The target is a RelE/ParE family toxin of a type II toxin-antitoxin system, from the Terrabacteria group.

Target sequence: MYEIIFYDTADGKCPVQDFLDSLDSKFLAKTLRTIDLLETNGPLLREPYSKPLENGIFELRTKHGSDINRVFYFFIIGQKIILTNGIIKKTNKTPKSAIDLAKKYKTDYEWRHRNEQL

Starting nanobody, numbered sequentially along the chain: QVQLQESGGGLEQPGGSLRLSCATSGVIGMILNMGWYRQAPGKQRELVATFRIYGRATYADFVEGRFTISRDNAKNTVYLQMNGLRPEDTAVYYCHASILSRRTSEIEDYWGQGTQVTVSS

Folding the sequences together gives this model.
């Protein structure tokens, strides 16, 4: 069982919280169920729900009708999963800008928590 | 059948404290959020605080930092810690849950019976 943690920016914003708040109720419900699967399965979660990307970033996928949302995440020590940002696109291809943002957030998280030992 | 059981209401002095509890039972599915609403005589029911699974607590503006919502996962219980009580907080407080039913795949809303909070003037 893993711990789900939302990334906060240095100025106190929470991109995943803002993303979830933007979803209609049924899409939100499906997305929360998919996050529950991630919490339960951790690194064992596979397609169609999860796909590894680059630099230790993964994408979590939720379908609702013709829409697909993607929530990006990475693992840290201690069975913890950090969710960074989310997007909705109708295409199967994840935009590079969203992946780059997730990498930026991962770097920011790791820098700000660099003094936490195992 | 889903049941929400509230407790902890009562009579208090201004500035006093109460802790409301809401125990859930009979859930076949996933609780999406839980929260507290209140209804004073002659007024519409209004949100006080809510807590979404995998999310942050949200409070109505009138709470002004005086109330804290929390959850005990082991007991399937949600709490509302009410500090700095004022006469205008007098109302019936209702527990609410929104549940994604495993049986129907629909989002279903459930309400408790309400618990009276009275703050003397």
């Amino acid at each position: 069982m893993y711990e789900i943690i939302f990334y906060d920016t240095a100025d106190g914003k929470c991109p995943v919280q803002d993303f979830l708040d933007s979803l209609d109720s049924k899409f939100l419900a499906k997305t929360l169920r998919t996050i529950d699967l991630l919490e339960t399965n951790g690194p064992l979660l596979r397609e169609p729900y999860s796909k590894p990307l680059e630099n230790g970033i993964f994408e979590l996928r939720t379908k609702h009708g013709s829409d697909i949302n993607r929530v990006f995440y990475f693992f840290i020590i201690g069975q913890k999963i950090i969710l960074t940002n989310g997007i909705i696109k109708k295409t199967n291809k994840t935009p590079k800008s969203a992946i780059d943002l997730a990498k930026k957030y991962k770097t920011d998280y790791e820098w700000r928590h660099r003094n936490e030992q195992l | 059948q889903v049941q929400l059981q509230e407790s902890g209401g009562g009579l208090e002095q201004p500035g006093g404290s109460l802790r409301l509890s809401c125990a859930t039972s009979g859930v076949i599915g996933m609780i999406l959020n839980m929260g507290w609403y209140r209804q004073a005589p002659g007024k519409q029911r209004e949100l006080v605080a809510t807590f979404r699974i995998y999310g942050r607590a949200t409070y109505a503006d009138f709470v002004e930092g005086r109330f804290t919502i929390s959850r005990d996962n082991a007991k399937n219980t949600v709490y509302l810690q009410m500090n700095g009580l004022r006469p205008e907080d007098t109302a019936v407080y209702y527990c609410h849950a929104s549940i994604l039913s495993r049986r129907t795949s629909e989002i279903e809303d459930y309400w408790g019976q309400g618990t009276q909070v009275t703050v003397s003037s």

All structures and binding effects here are model predictions, so experiments might show something different.

## Round 1: Leu100Ala

The edit is Leu100Ala, in the binder's CDR3 loop. Predicted outcome: loss of affinity. Leu100 rests against the target's Arg33, while the alanine variant has no reliable pose. A lone methyl group may be too short to reach this helix. The starting design remains the incumbent, the best so far.

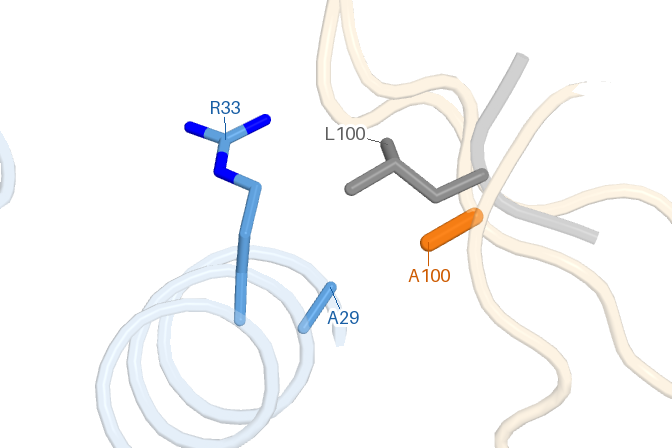
Leu100Ala beside target Ala29 and Arg33, with the old side chain gray, the new one orange and target residues blue. Each close-up shows one of several predicted models, with close polar atoms joined by dashes; the discussion ignores those that don't recur across predictions.

## Round 2: Arg52Ser

The Arg52Ser form of the binder is predicted to grip the target far less tightly. This CDR2 arginine makes a salt bridge with target Asp21, hydrogen-bonds to Gln17 and lies against Leu20, Leu28 and Leu32. Serine has neither its charge nor its reach, which probably explains why no convincing pose emerges. Arg52 stays.

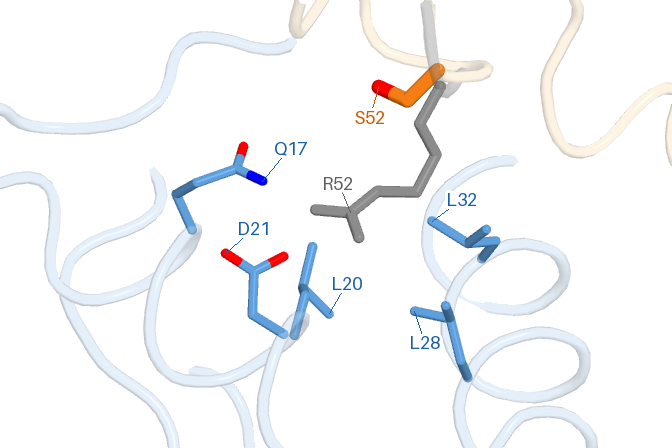
Arg52Ser laid onto the earlier pose, with target Gln17, Leu20, Asp21, Leu28 and Leu32.

## Round 3: Met30Phe

Put simply, Met30Phe in CDR1 is expected to make this binder stick more tightly. The ring meets the same target residues as methionine: Leu32, Arg33 and Asp36. The pose shifts, however, bringing binder Leu100 against target Leu28 and taking binder Arg52 and Tyr54 off target Leu32, among other changes. The benefit may lie in that resettling more than in the ring itself. This is the new incumbent.

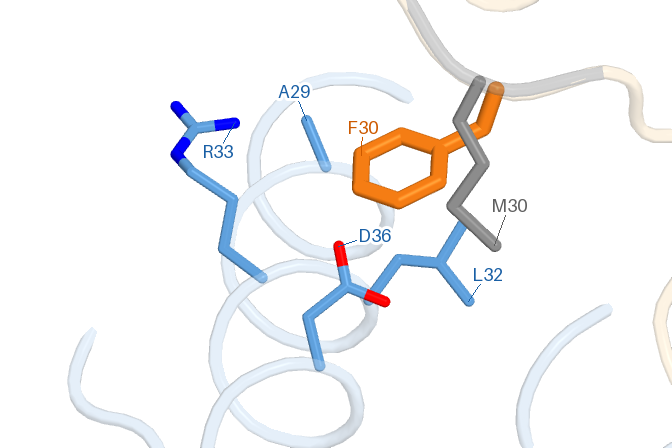
Met30Phe near target Leu32, Arg33 and Asp36, with the old binder laid onto the new pose.

## Round 4: Arg56Ser

Here is the call for Arg56Ser in CDR2: predicted binding is down. Arg56 reaches a target loop, forming a salt bridge with Asp8 and a hydrogen bond to the Gly12 backbone. Short, neutral serine is unlikely to replace these links, and the variant cannot be placed with confidence. The incumbent holds.

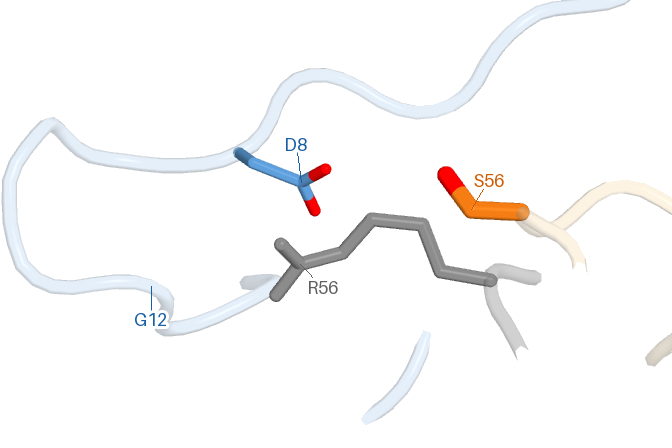
Arg56Ser with target Asp8 and Gly12.

## Round 5: Ile53Phe and Leu100Thr

The edits are Ile53Phe in CDR2 and Leu100Thr in CDR3. Predicted outcome: a large loss of affinity. In the incumbent, Ile53 touches target Leu32, and Leu100 covers target Ser25, Leu28 and Ala29. The variant has no dependable pose. The ring may crowd its site, or threonine may be too small and polar, but the effects cannot be separated. Both edits are dropped.

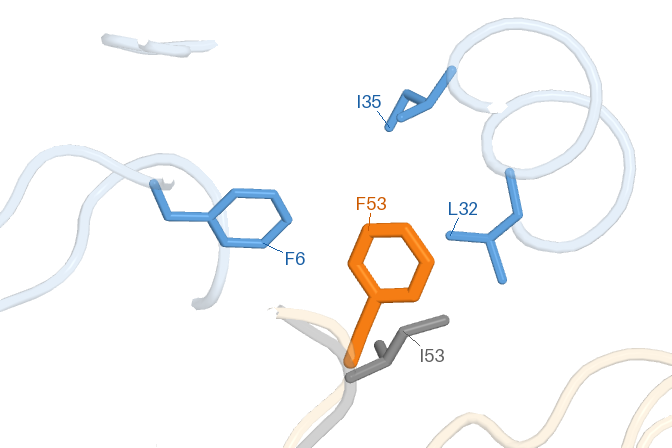
Ile53Phe with target Phe6, Leu32 and Ile35.

## Round 6: Ala57Ile

The Ala57Ile form is modelled as gripping more tightly. Neither side chain at this CDR2 position keeps contact with the target, but neighboring Arg56 moves its packing from target Asp8 to Cys14. The branched isoleucine may act indirectly by steadying the loop. The edit is carried forward.

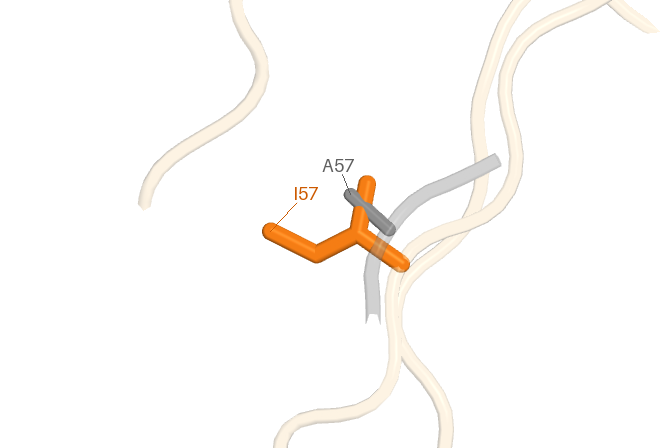
Ala57Ile, with no target residue close enough to draw.

## Round 7: Arg102Gln

With Arg102Gln in CDR3, the binder is expected to stick about as before. Arg102 sits near another positive charge, target Arg33, which glutamine only grazes. Removing a possible repulsion sounds helpful, but it may cost little in the first place. The incumbent keeps Arg102.

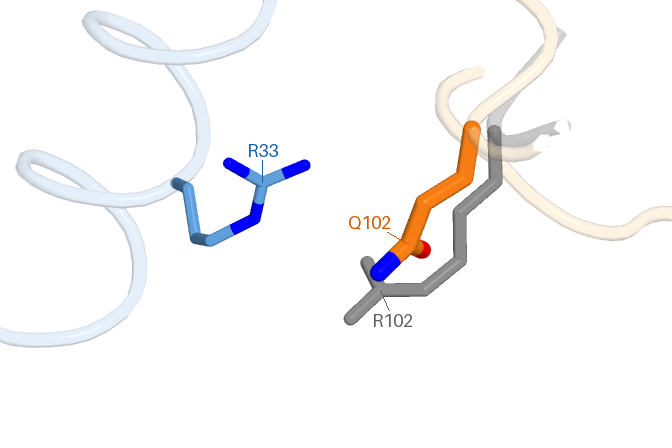
Arg102Gln with target Arg33.

## Round 8: Ile28Thr and Ser105Asp

The call for Ile28Thr in CDR1 with Ser105Asp in CDR3: computed binding is up. Binder position 28 has no lasting target contact before or after. Asp105 retains serine's backbone hydrogen bond to target Ser25 and its contact with Lys26, then adds packing against Ala29 and a salt bridge with Arg33. That charge pairing is a plausible cause, although neither edit is tested alone. Both join the incumbent.

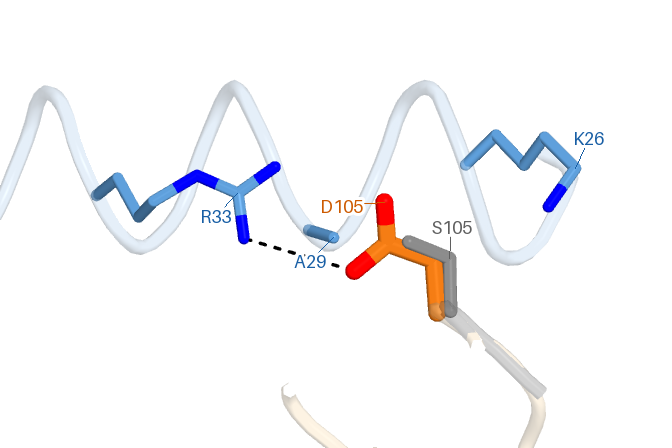
Ser105Asp with target Lys26, Ala29 and Arg33.

## Round 9: Leu32Gln

The edit is Leu32Gln, in the binder's CDR1. Predicted outcome: a large loss of affinity. The leucine sits against target Leu28, whereas glutamine meets target Leu32. Binder Leu100 also leaves target Ser25 and Leu28. A polar amide is probably a poor substitute in this close-fitting, greasy patch. The edit is discarded.

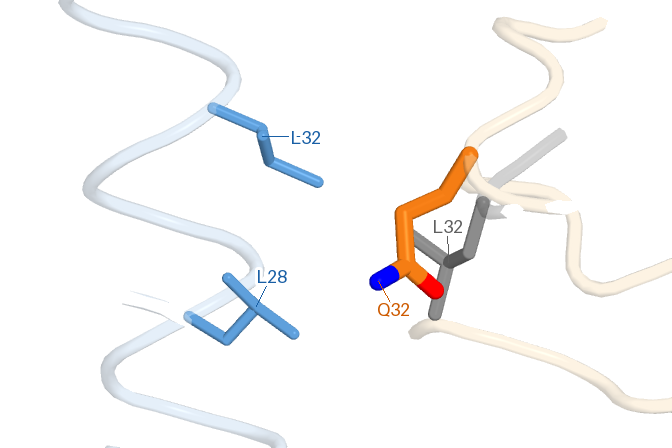
Binder Leu32Gln with target Leu28 and Leu32.

## Round 10: Phe30Lys

The Phe30Lys form is predicted to grip about as tightly as the incumbent. The ring's packing against target Leu32, Arg33 and Asp36 gives way to salt bridges with Asp36 and Glu39. This site seems to accept very different chemistries. Phe30 stays.

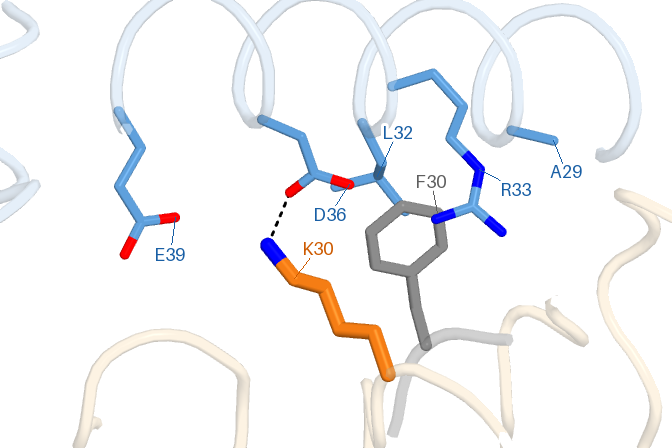
Phe30Lys with target Leu32, Arg33, Asp36 and Glu39.

## Round 11: Phe30Met

Put simply, Phe30Met makes the modelled binder stick less tightly. Methionine only brushes target Leu32 and Asp36, where the ring sits firmly, and binder Leu32 loses its contact with target Leu28. This agrees with round 3 and suggests that methionine supports the surrounding fit less well. The incumbent is unchanged.

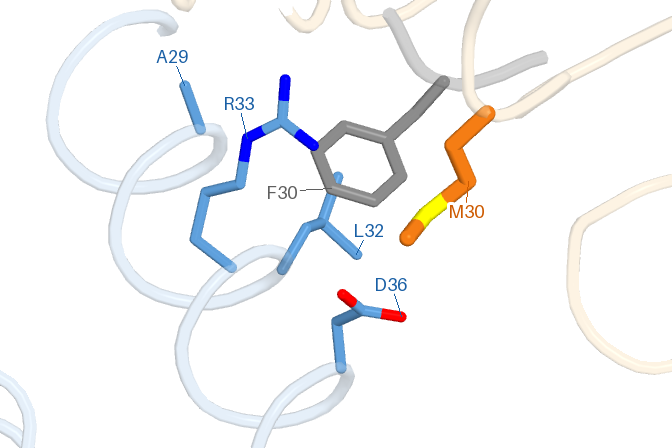
Phe30Met with target Ala29, Leu32, Arg33 and Asp36.

## Round 12: Arg52Leu and Tyr54Ile

Here is the call for Arg52Leu with Tyr54Ile, both in CDR2: predicted binding is sharply down. Position 52 loses its salt bridge to target Asp21 and only skims target Leu32. Tyr54 lies against target Ile4, Phe6 and Ile35, while isoleucine reaches Leu32 and Ile35. The binder shifts, and its Arg56 parts from target Asp8.

New salt bridges from binder Lys75 to target Asp36 and Glu39 apparently fail to compensate. Either edit could be responsible, and neither is kept.

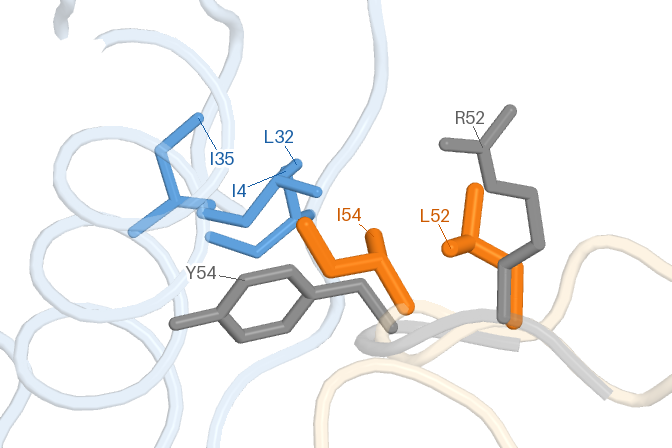
Tyr54Ile and Arg52Leu near target Ile4, Leu32 and Ile35, with the old binder laid onto the new pose.

## Round 13: Arg56Lys

The edit is Arg56Lys. Predicted outcome: loss of affinity. Arginine engages target Asp8, Gly12, Cys14 and Gln17, but lysine holds no stable contact. Positive charge alone seems insufficient, perhaps because this site suits arginine's broad, flat hydrogen-bonding group. Arg56 stays.

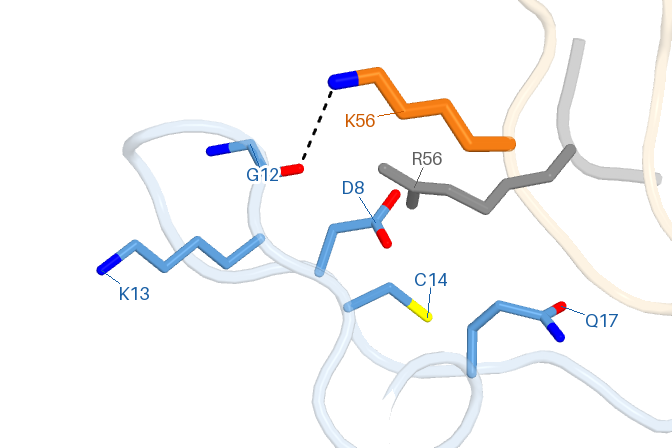
Arg56Lys with target Asp8, Gly12, Lys13, Cys14 and Gln17.

## Round 14: Phe30Gly

The Phe30Gly form is computed to grip about as tightly as before. Glycine gives up the ring's contacts with target Leu32, Arg33 and Asp36, while binder Ile53 and Arg56 pick up target Phe6. The contacts do not clearly explain why glycine fares better than methionine, but a ring here appears dispensable. The incumbent retains Phe30.

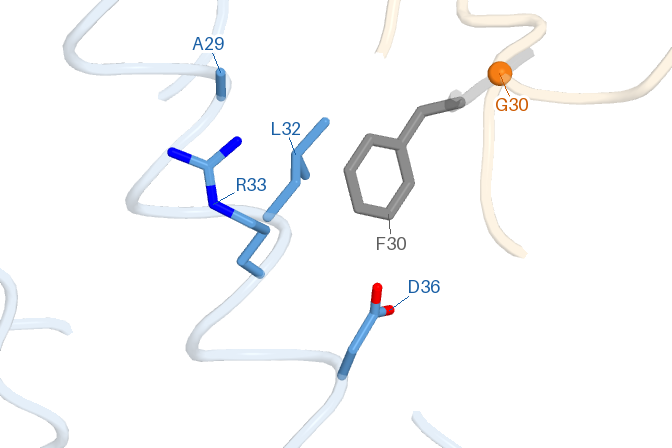
Phe30Gly with target Ala29, Leu32, Arg33 and Asp36.

## Round 15: Tyr54Phe and Arg56Phe

Together, Tyr54Phe and Arg56Phe are expected to make the binder stick far less tightly. Phe54 preserves the packing against target Ile4, Phe6 and Ile35. Phe56 still touches target Cys14 but loses Gln17 and the polar links to Asp8 and Gly12. This points toward position 56, though the missing tyrosine hydroxyl may also matter. Both edits are dropped.

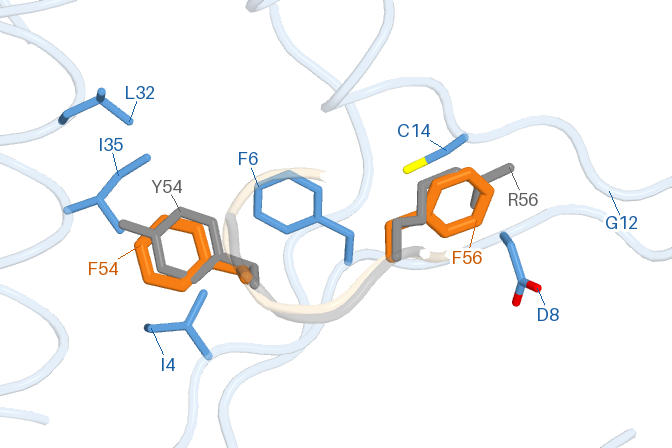
Tyr54Phe and Arg56Phe with target Ile4, Phe6, Asp8, Gly12, Cys14 and Ile35.

## Round 16: Arg52His and Leu100Phe

The call for Arg52His with Leu100Phe: modelled binding is steeply down. In the incumbent, Arg52 meets target Gln17 and Asp21, and Leu100 meets target Ser25, Leu28 and Ala29. The variant yields no trustworthy pose. Shorter, mostly neutral histidine may forfeit the salt bridge, and phenylalanine may be too bulky, but their shares are unknown. The incumbent holds.

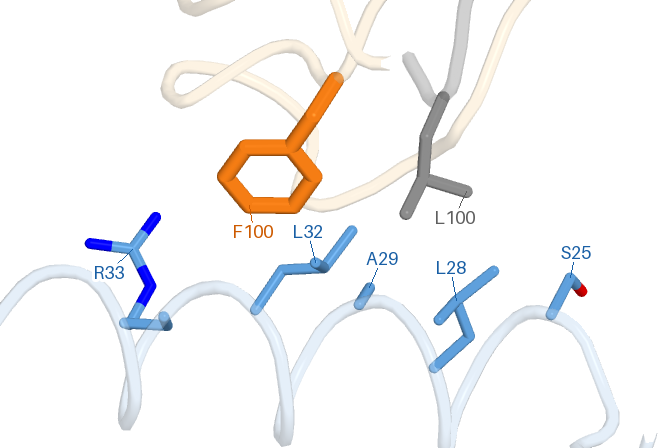
Leu100Phe with target Ser25, Leu28, Ala29, Leu32 and Arg33.

## Round 17: Leu32Ile

The binder edit is Leu32Ile. Predicted outcome: a large loss of affinity. Like glutamine, isoleucine contacts target Leu32 instead of Leu28. Binder Leu100 again leaves target Ser25 and Leu28, and binder Asp105 loses its backbone hydrogen bond to Ser25. Since isoleucine is also hydrophobic, leucine's particular shape seems to matter. Leucine stays.

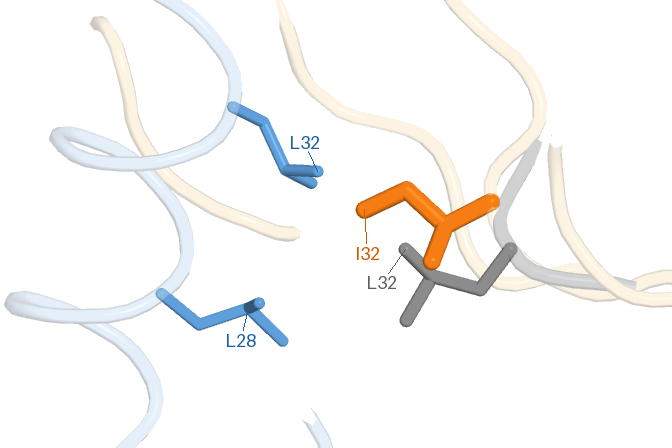
Binder Leu32Ile with target Leu28 and Leu32.

## Round 18: Ile57Gly

The Ile57Gly form is predicted to grip less tightly. Neither residue steadily touches the target, but binder Arg56 loses the contact with target Cys14 that it gained in round 6. Flexible glycine may loosen a loop that isoleucine supports. Ile57 is retained.

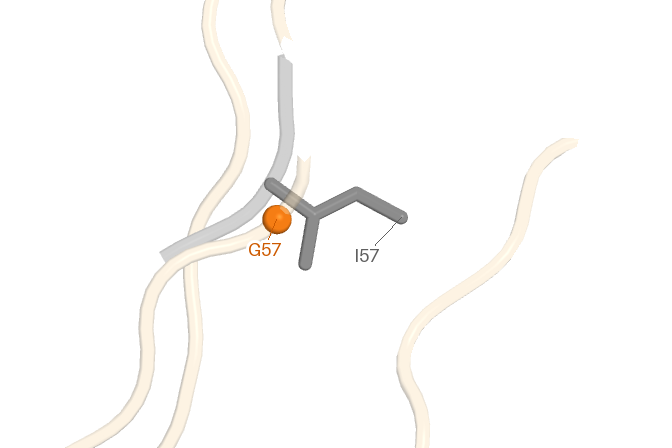
Ile57Gly, with no target residue near enough to show.

## Round 19: Ile53Leu and Ser101Leu

Put simply, Ile53Leu in CDR2 with Ser101Leu in CDR3 is expected to make the binder stick more tightly. Position 53 touches target Leu32 either way, and position 101 has no persistent target contact before or after. Binder Arg56 gains packing against target Phe6. These contacts do not clearly explain the gain or single out either edit. Both are kept.

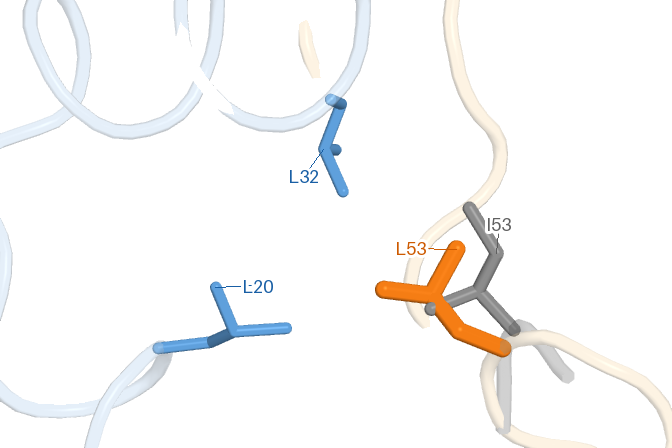
Ile53Leu with target Leu20 and Leu32.

## What this target wants

The best design overall carries Ile28Thr, Met30Phe, Ile53Leu, Ala57Ile, Ser101Leu and Ser105Asp. It is predicted to bind far better than the start, with a confidently modelled interface.

Final sequence: QVQLQESGGGLEQPGGSLRLSCATSGVTGFILNMGWYRQAPGKQRELVATFRLYGRITYADFVEGRFTISRDNAKNTVYLQMNGLRPEDTAVYYCHASILLRRTDEIEDYWGQGTQVTVSS

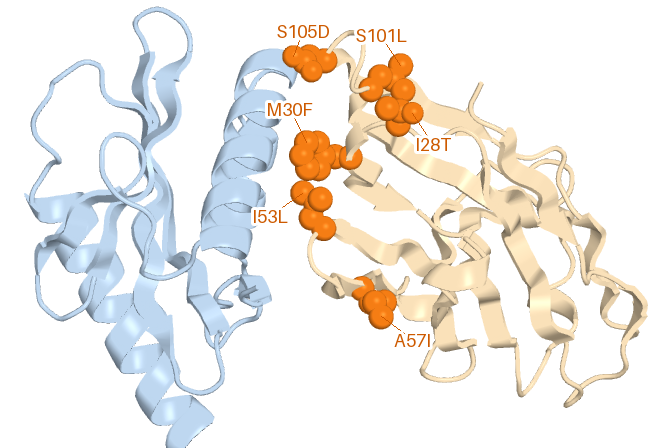
The final complex, with the target pale blue, the binder pale orange and side chains that differ from the start as orange spheres.

The predictions favor arginines at binder positions 52 and 56, paired with target Asp21 and Asp8 respectively. They also favor hydrophobic packing: binder Leu32 and Leu100 around target Leu28, binder Leu53 on target Leu32, and the ring of binder Tyr54 across target Ile4, Phe6 and Ile35. An aspartate at binder position 105 appears to suit target Arg33. The evidence for positions 53, 54 and 105 is less direct, since they change only in paired edits.

Elsewhere in the binder, isoleucine at 57 is favored over alanine or glycine despite making no steady target contact. Position 30 is tolerant, with phenylalanine, lysine and glycine about level and methionine behind. The predictions argue against replacing either arginine, even with lysine at 56, against trimming Leu100 to alanine, and against swapping binder Leu32 for glutamine or even its close relative isoleucine.